Designing a minibinder against a Thalassobaculum receiver domain protein

The target was a response regulator receiver domain-containing protein from Thalassobaculum, possibly just one domain of it.

Target sequence: MRRIFIIDDCEDDCEALARTLKAQGVDQIRCFHELPDLAALEMDEHGLVILDLILGNHTDGLKVLEQMSALGLTKTPIFLVSGVMSNLLQVAESYGRARGLTIVGSVEKPVCPSEIARILPLR

The site was a largely hydrophobic surface of helices and neighbouring loops, with charged residues at its edges. A 64-residue minibinder met it with its first and third helices.

Starting binder: SSIREEIELSKEQLAEFMEEFGDELPEELKEKLDEKFERFMEGGDEEALFDIMSIVFRFFVKRR

Every structure and binding effect described here was computed, and none was measured. Each step edited the parent sequence, meaning the best design so far, and was compared with it.

1. The edit M53E replaced binder Met53 in helix 3, which lay against target Leu62, Val91 and Ala92. With M53E introduced, predicted affinity fell sharply, and the parent sequence stayed. No reliable pose emerged, probably because burying a charge among these nonpolar side chains was costly.

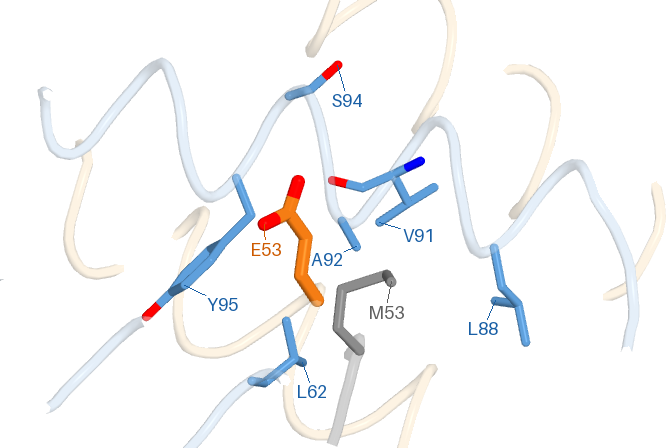
M53E is shown with target Leu62, Val91, Ala92 and Tyr95, the old side chain in gray, the new in orange and the target's residues in blue. Dashes in these pictures mark polar contacts in a single prediction; only those that persist from model to model count as bonds in the text.

2. S10Y/F17N altered helix 1, where binder Ser10 hydrogen-bonded to target Ser94 and binder Phe17 rested on target Met85 and Leu88. Put simply, the pair made the modelled binder stick less tightly, and it was dropped. The binder could not be placed with confidence. Crowding by tyrosine or loss of the phenylalanine's hydrophobic contact could have been responsible.

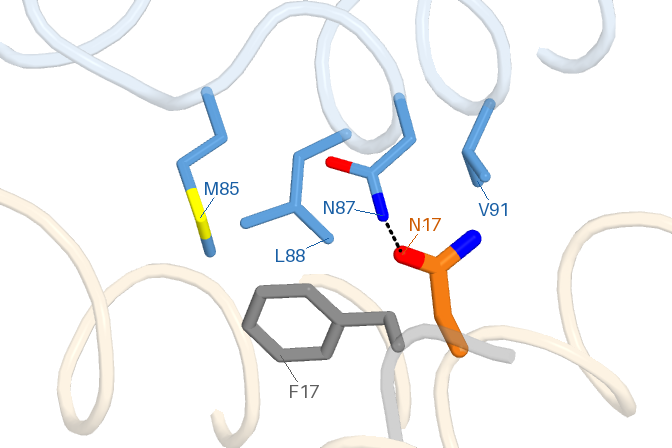
F17N is shown with target Met85, Asn87, Leu88 and Val91.

3. R64Q changed the binder's last residue, which only grazed target Gly83. The edit rendered the binder stickier in the prediction and joined the parent sequence. Gln64 settled on target Val84, and the pose shifted, bringing binder Leu9 to target Gln90 and binder Glu46 to target Ala98 while some other contacts lapsed. A neutral side chain may have suited the nonpolar valine better.

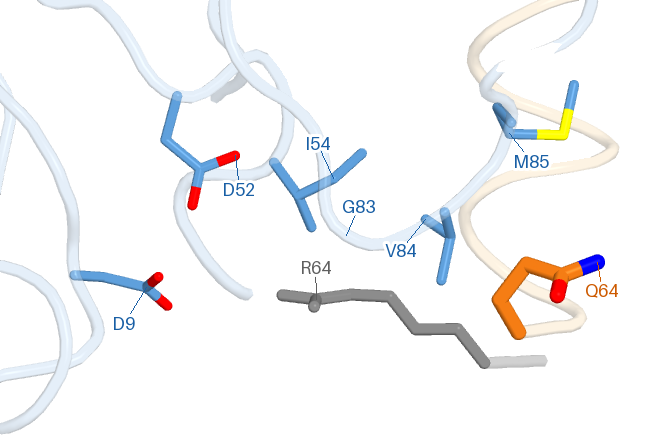
R64Q is shown with target Ile54, Gly83, Val84 and Met85.

4. V56A trimmed a helix 3 residue that by now only brushed target Leu88. With V56A introduced, computed affinity fell, so valine stayed. Ala56 lay against that leucine, but the binder moved, breaking its Glu6 salt bridge to target Arg97 and its Ser10 hydrogen bond to target Ser94. Closer packing here apparently came at a cost elsewhere.

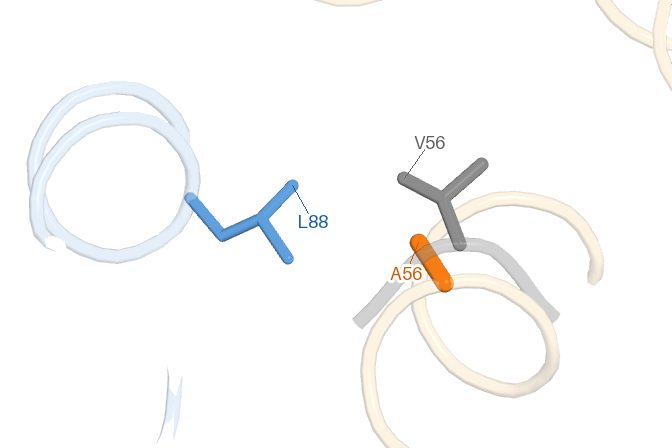
V56A is shown with target Leu88, the old binder laid onto the new pose.

5. L14D/L49F replaced binder Leu14 in helix 1, in faint contact with target Leu88 and Val91, and binder Leu49 in helix 3, which leaned on target Ser94. The pair was predicted to make the binder stick far less tightly and was discarded. In a shifted pose, Asp14 merely skimmed target Val91, and Phe49 target Ala98. Either edit might have disturbed the packing between the binder's own helices.

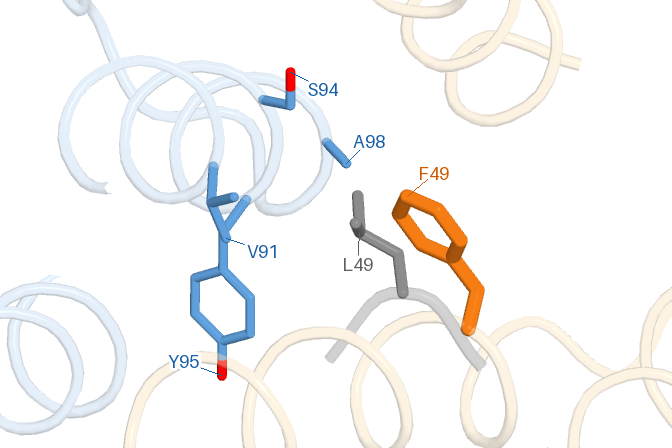
L49F is shown with target Val91, Ser94, Tyr95 and Ala98.

6. F50Y/F60K changed two rings on helix 3: Phe50, against target Tyr95, Ala98 and Arg99, and Phe60, against target Met85. The edits rendered the modelled binder much less sticky and were not kept. No dependable pose was found. Both added polarity to packing surfaces, a plausible cause, though their effects could not be separated.

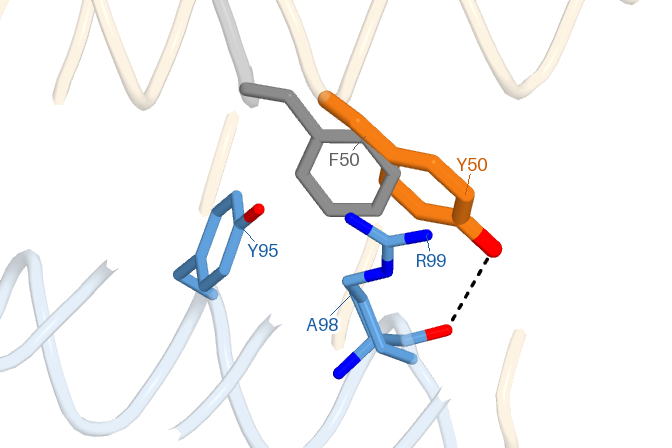
F50Y is shown with target Tyr95, Ala98 and Arg99.

7. E6R/S10A altered helix 1. Binder Glu6 had a salt bridge to target Arg97 and hydrogen-bonded to target Ser94, while binder Ser10 bonded to the same serine and touched target Val91. With both edits introduced, predicted affinity rose greatly, and they entered the parent sequence. Arg6 lay along target Arg97 and hydrogen-bonded to the backbone of target Arg97 and Leu101, while Ala10 sat on target Ser94. The pose shifted, bringing binder Ile7 onto target Ala98. Arginine's reach to backbone carbonyls and alanine's small, helix-favoring side chain may both have helped, but neither was tested alone.

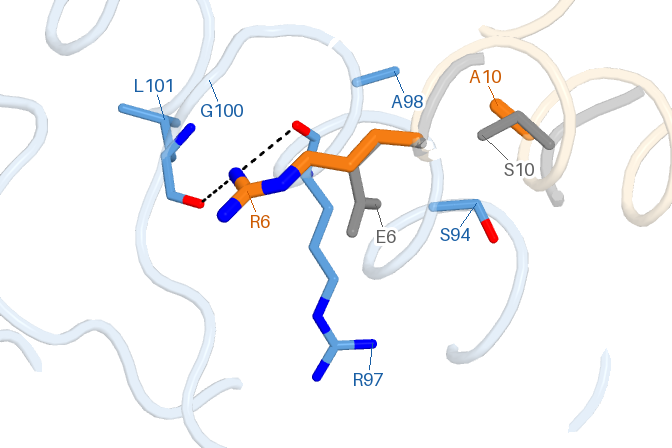
E6R/S10A is shown with target Ser94, Arg97, Ala98 and Leu101, the old binder laid onto the new pose.

8. I7R replaced the helix 1 isoleucine resting on target Ala98. Put simply, it made the modelled binder stick far less tightly, and it was rejected. Arg7 still met that alanine, but binder Phe50 left target Tyr95 and Ala98 for target Leu62. The long, charged side chain may have upset nearby hydrophobic packing.

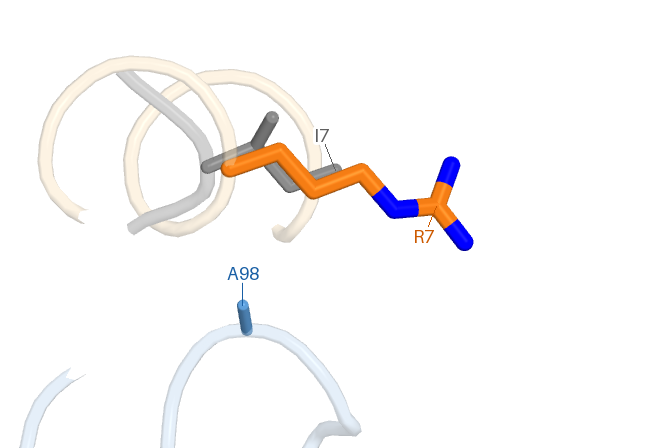
I7R is shown with target Ala98.

9. I7R/L9I combined the same edit with one at binder Leu9, now without steady target contact. The pair rendered the binder far less sticky in the calculation, leaving the parent sequence unchanged. Arg7 only grazed target Ala98, and Ile9 target Ser94. Given step 8, the arginine probably sufficed to explain the loss.

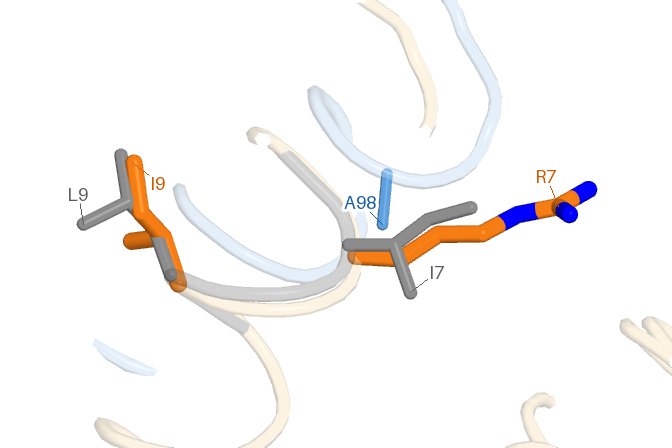
I7R/L9I is shown with target Ala98.

10. F60M exchanged a helix 3 ring that now lay on target Leu88. With F60M introduced, expected affinity fell steeply, so phenylalanine stayed. Met60 touched target Asn87 and Leu88, while binder Gln13 traded its packing for a hydrogen bond to target Ser94. The local contacts did not explain so large a loss.

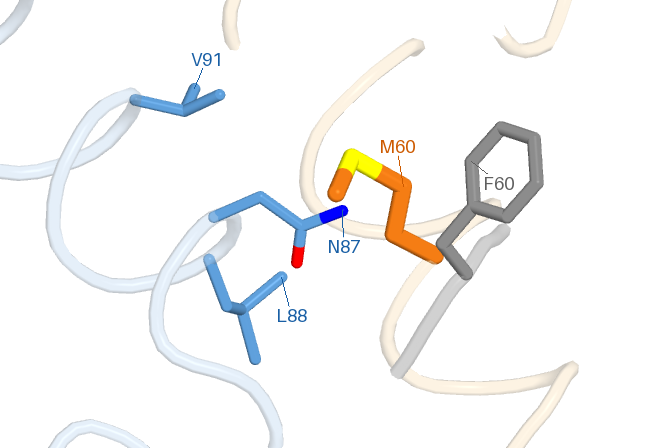
F60M is shown with target Asn87, Leu88 and Val91.

11. M53I put a branched side chain in place of binder Met53, then against target Val91, Ser94 and Tyr95. The binder was predicted to stick about as before, and the edit was not adopted. Of those partners, Ile53 kept only Tyr95. Together with step 1, this suggested that nonpolar character mattered more here than exact shape.

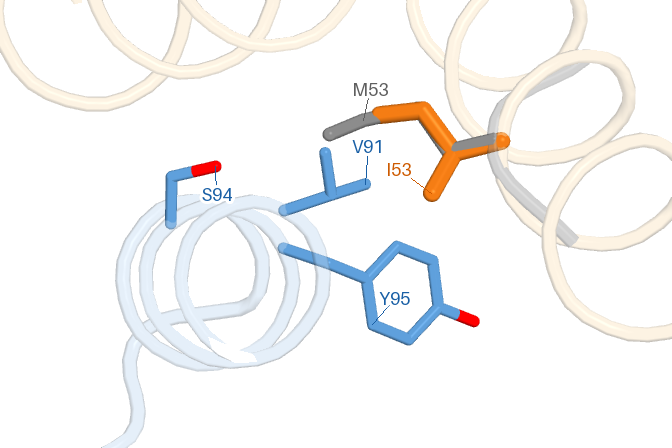
M53I is shown with target Val91, Ser94 and Tyr95.

12. L9G removed a helix 1 side chain with no lasting target contact. It left the modelled binder hardly more or less sticky, and the parent sequence stood. Gly9 just brushed target Ser94, so this position seemed to contribute little to the interface.

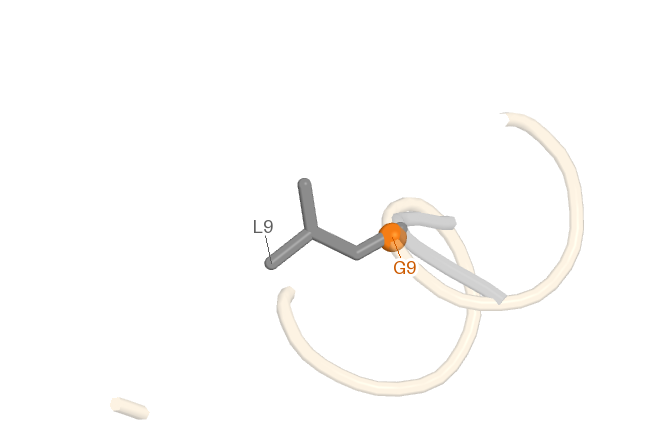
L9G is shown with no target residue near enough to draw.

13. F50S removed the helix 3 ring lying on target Tyr95, Ala98 and Arg99. With F50S introduced, predicted affinity dropped sharply, and the edit was discarded. Ser50 hydrogen-bonded to target Glu66, but the pose shifted and binder Arg6 lost its bond to target Leu101. A small polar group probably could not replace the ring's broad packing surface.

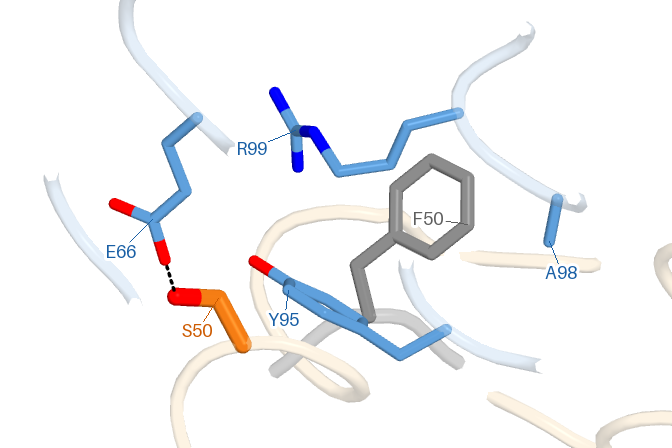
F50S is shown with target Glu66, Tyr95, Ala98 and Arg99.

14. L14N/S54E changed binder Leu14, now without steady target contact, and binder Ser54 in helix 3, which lightly touched target Leu62 and Tyr95. The pair made the modelled binder stick much less tightly and was dropped. Asn14 found no steady partner. Glu54 pressed on both target residues and hydrogen-bonded to the tyrosine, but sat near target Glu66, and binder Arg6 lost its bonds to the target backbone as the pose moved. Charge repulsion, a weakened binder core or both may have been responsible.

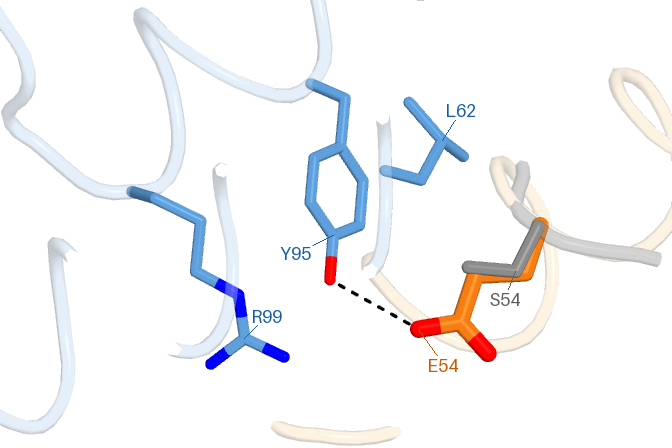
S54E is shown with target Leu62, Tyr95 and Arg99.

15. K11A/R58G replaced binder Lys11 in helix 1, which had no steady target partner, and binder Arg58 in helix 3, which formed a salt bridge with target Asp60. The edits rendered the binder far less sticky in the prediction and were not kept. Ala11 stayed clear, Gly58 only grazed target His58, and the pose shifted. The lost salt bridge and glycine's tendency to loosen helices were likely causes, although neither edit was isolated.

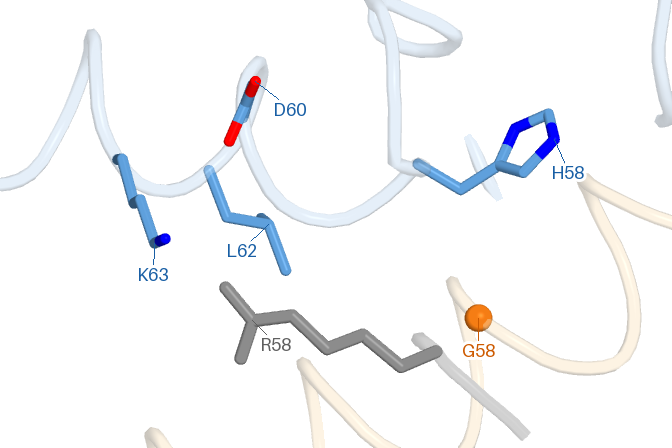
R58G is shown with target His58, Asp60, Leu62 and Lys63.

16. F21E replaced a helix 1 ring that rested on target Met85 and Asn87. With F21E introduced, computed affinity held roughly steady, and the parent sequence was retained. Binder Glu21 and Glu20 both hydrogen-bonded to target Asn87, perhaps offsetting the lost packing.

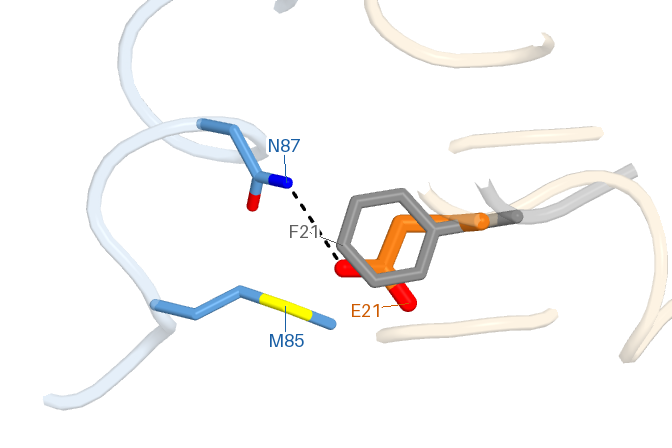
F21E is shown with target Met85 and Asn87.

17. E8D/Q13D shortened two helix 1 residues: Glu8, with no steady target contact, and Gln13, which lay across target Gln90, Val91 and Ser94. Put simply, the pair was predicted to make the binder stick far less tightly, and it was rejected. Asp8 stayed free, while Asp13 kept only target Ser94, to which it hydrogen-bonded. Shorter reach at position 13, or aspartate's poor fit in helices at either position, may explain the result.

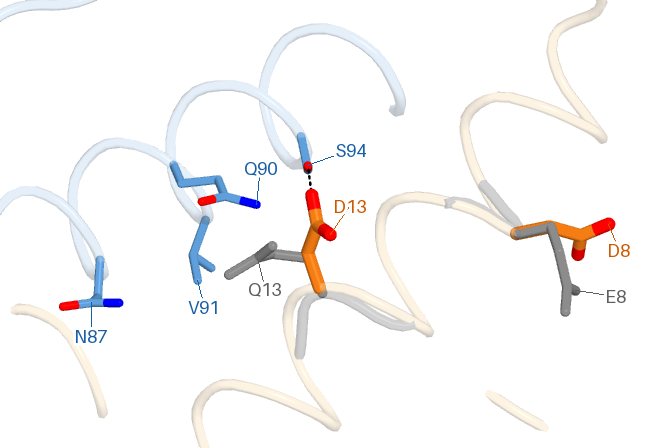
E8D/Q13D is shown with target Asn87, Gln90, Val91 and Ser94.

18. F17L/F57Y changed binder Phe17, spread over target Met85, Asn87, Leu88 and Val91, and binder Phe57 in helix 3, nestled among target Leu53, Leu62, Leu88 and Ala92. The edits rendered the modelled binder much less sticky and were discarded. Leu17 only skimmed the old partners, and Tyr57 lay on target Ile54 and Leu88. Leucine may have been too small, or the tyrosine hydroxyl unsuited to a nonpolar pocket.

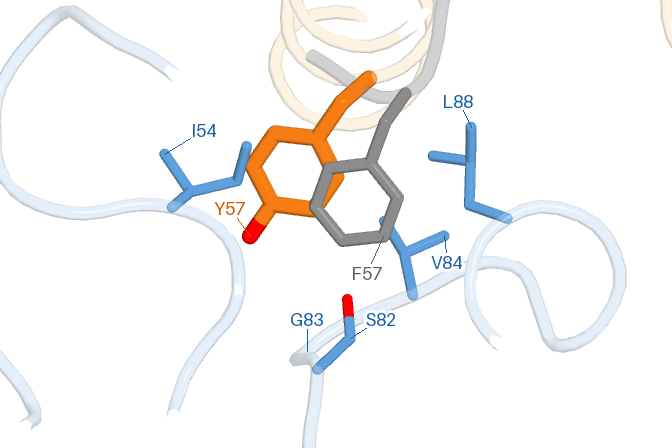
F57Y is shown with target Ile54, Val84 and Leu88, the old binder laid onto the new pose.

The best design came from step 7 and carried E6R/S10A/R64Q. It had a confidently modelled interface and was predicted to bind far better than the starting binder.

Final binder: SSIRERIELAKEQLAEFMEEFGDELPEELKEKLDEKFERFMEGGDEEALFDIMSIVFRFFVKRQ

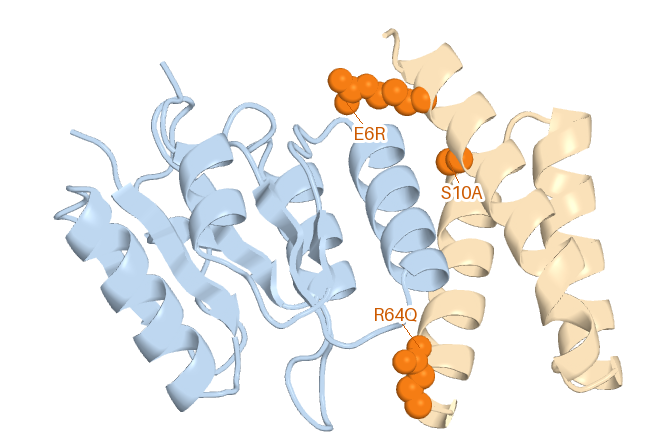
The whole final complex is shown with the target pale blue, the binder pale orange and the side chains changed by E6R/S10A/R64Q as orange spheres.

For this target, the predictions favored a hydrophobic binder face over target Leu88, Val91, Tyr95 and Ala98 and their neighbours. Single edits supported phenylalanine at binder positions 50 and 60, isoleucine over arginine at 7, and a nonpolar methionine or isoleucine at 53. Support for binder Phe17, Phe57 and Gln13 came only from paired edits.

At the edges, the predictions favored binder Gln64 beside target Val84, and binder Arg6 reaching the target backbone in combination with a small Ala10. Binder Arg58 opposite target Asp60 probably helped too, whereas binder positions 9 and 21 tolerated change. The predictions argued against charge at binder positions 7 and 53, against shrinking the central rings and, less certainly, against polar replacements for binder Leu14 or an acidic side chain near target Glu66.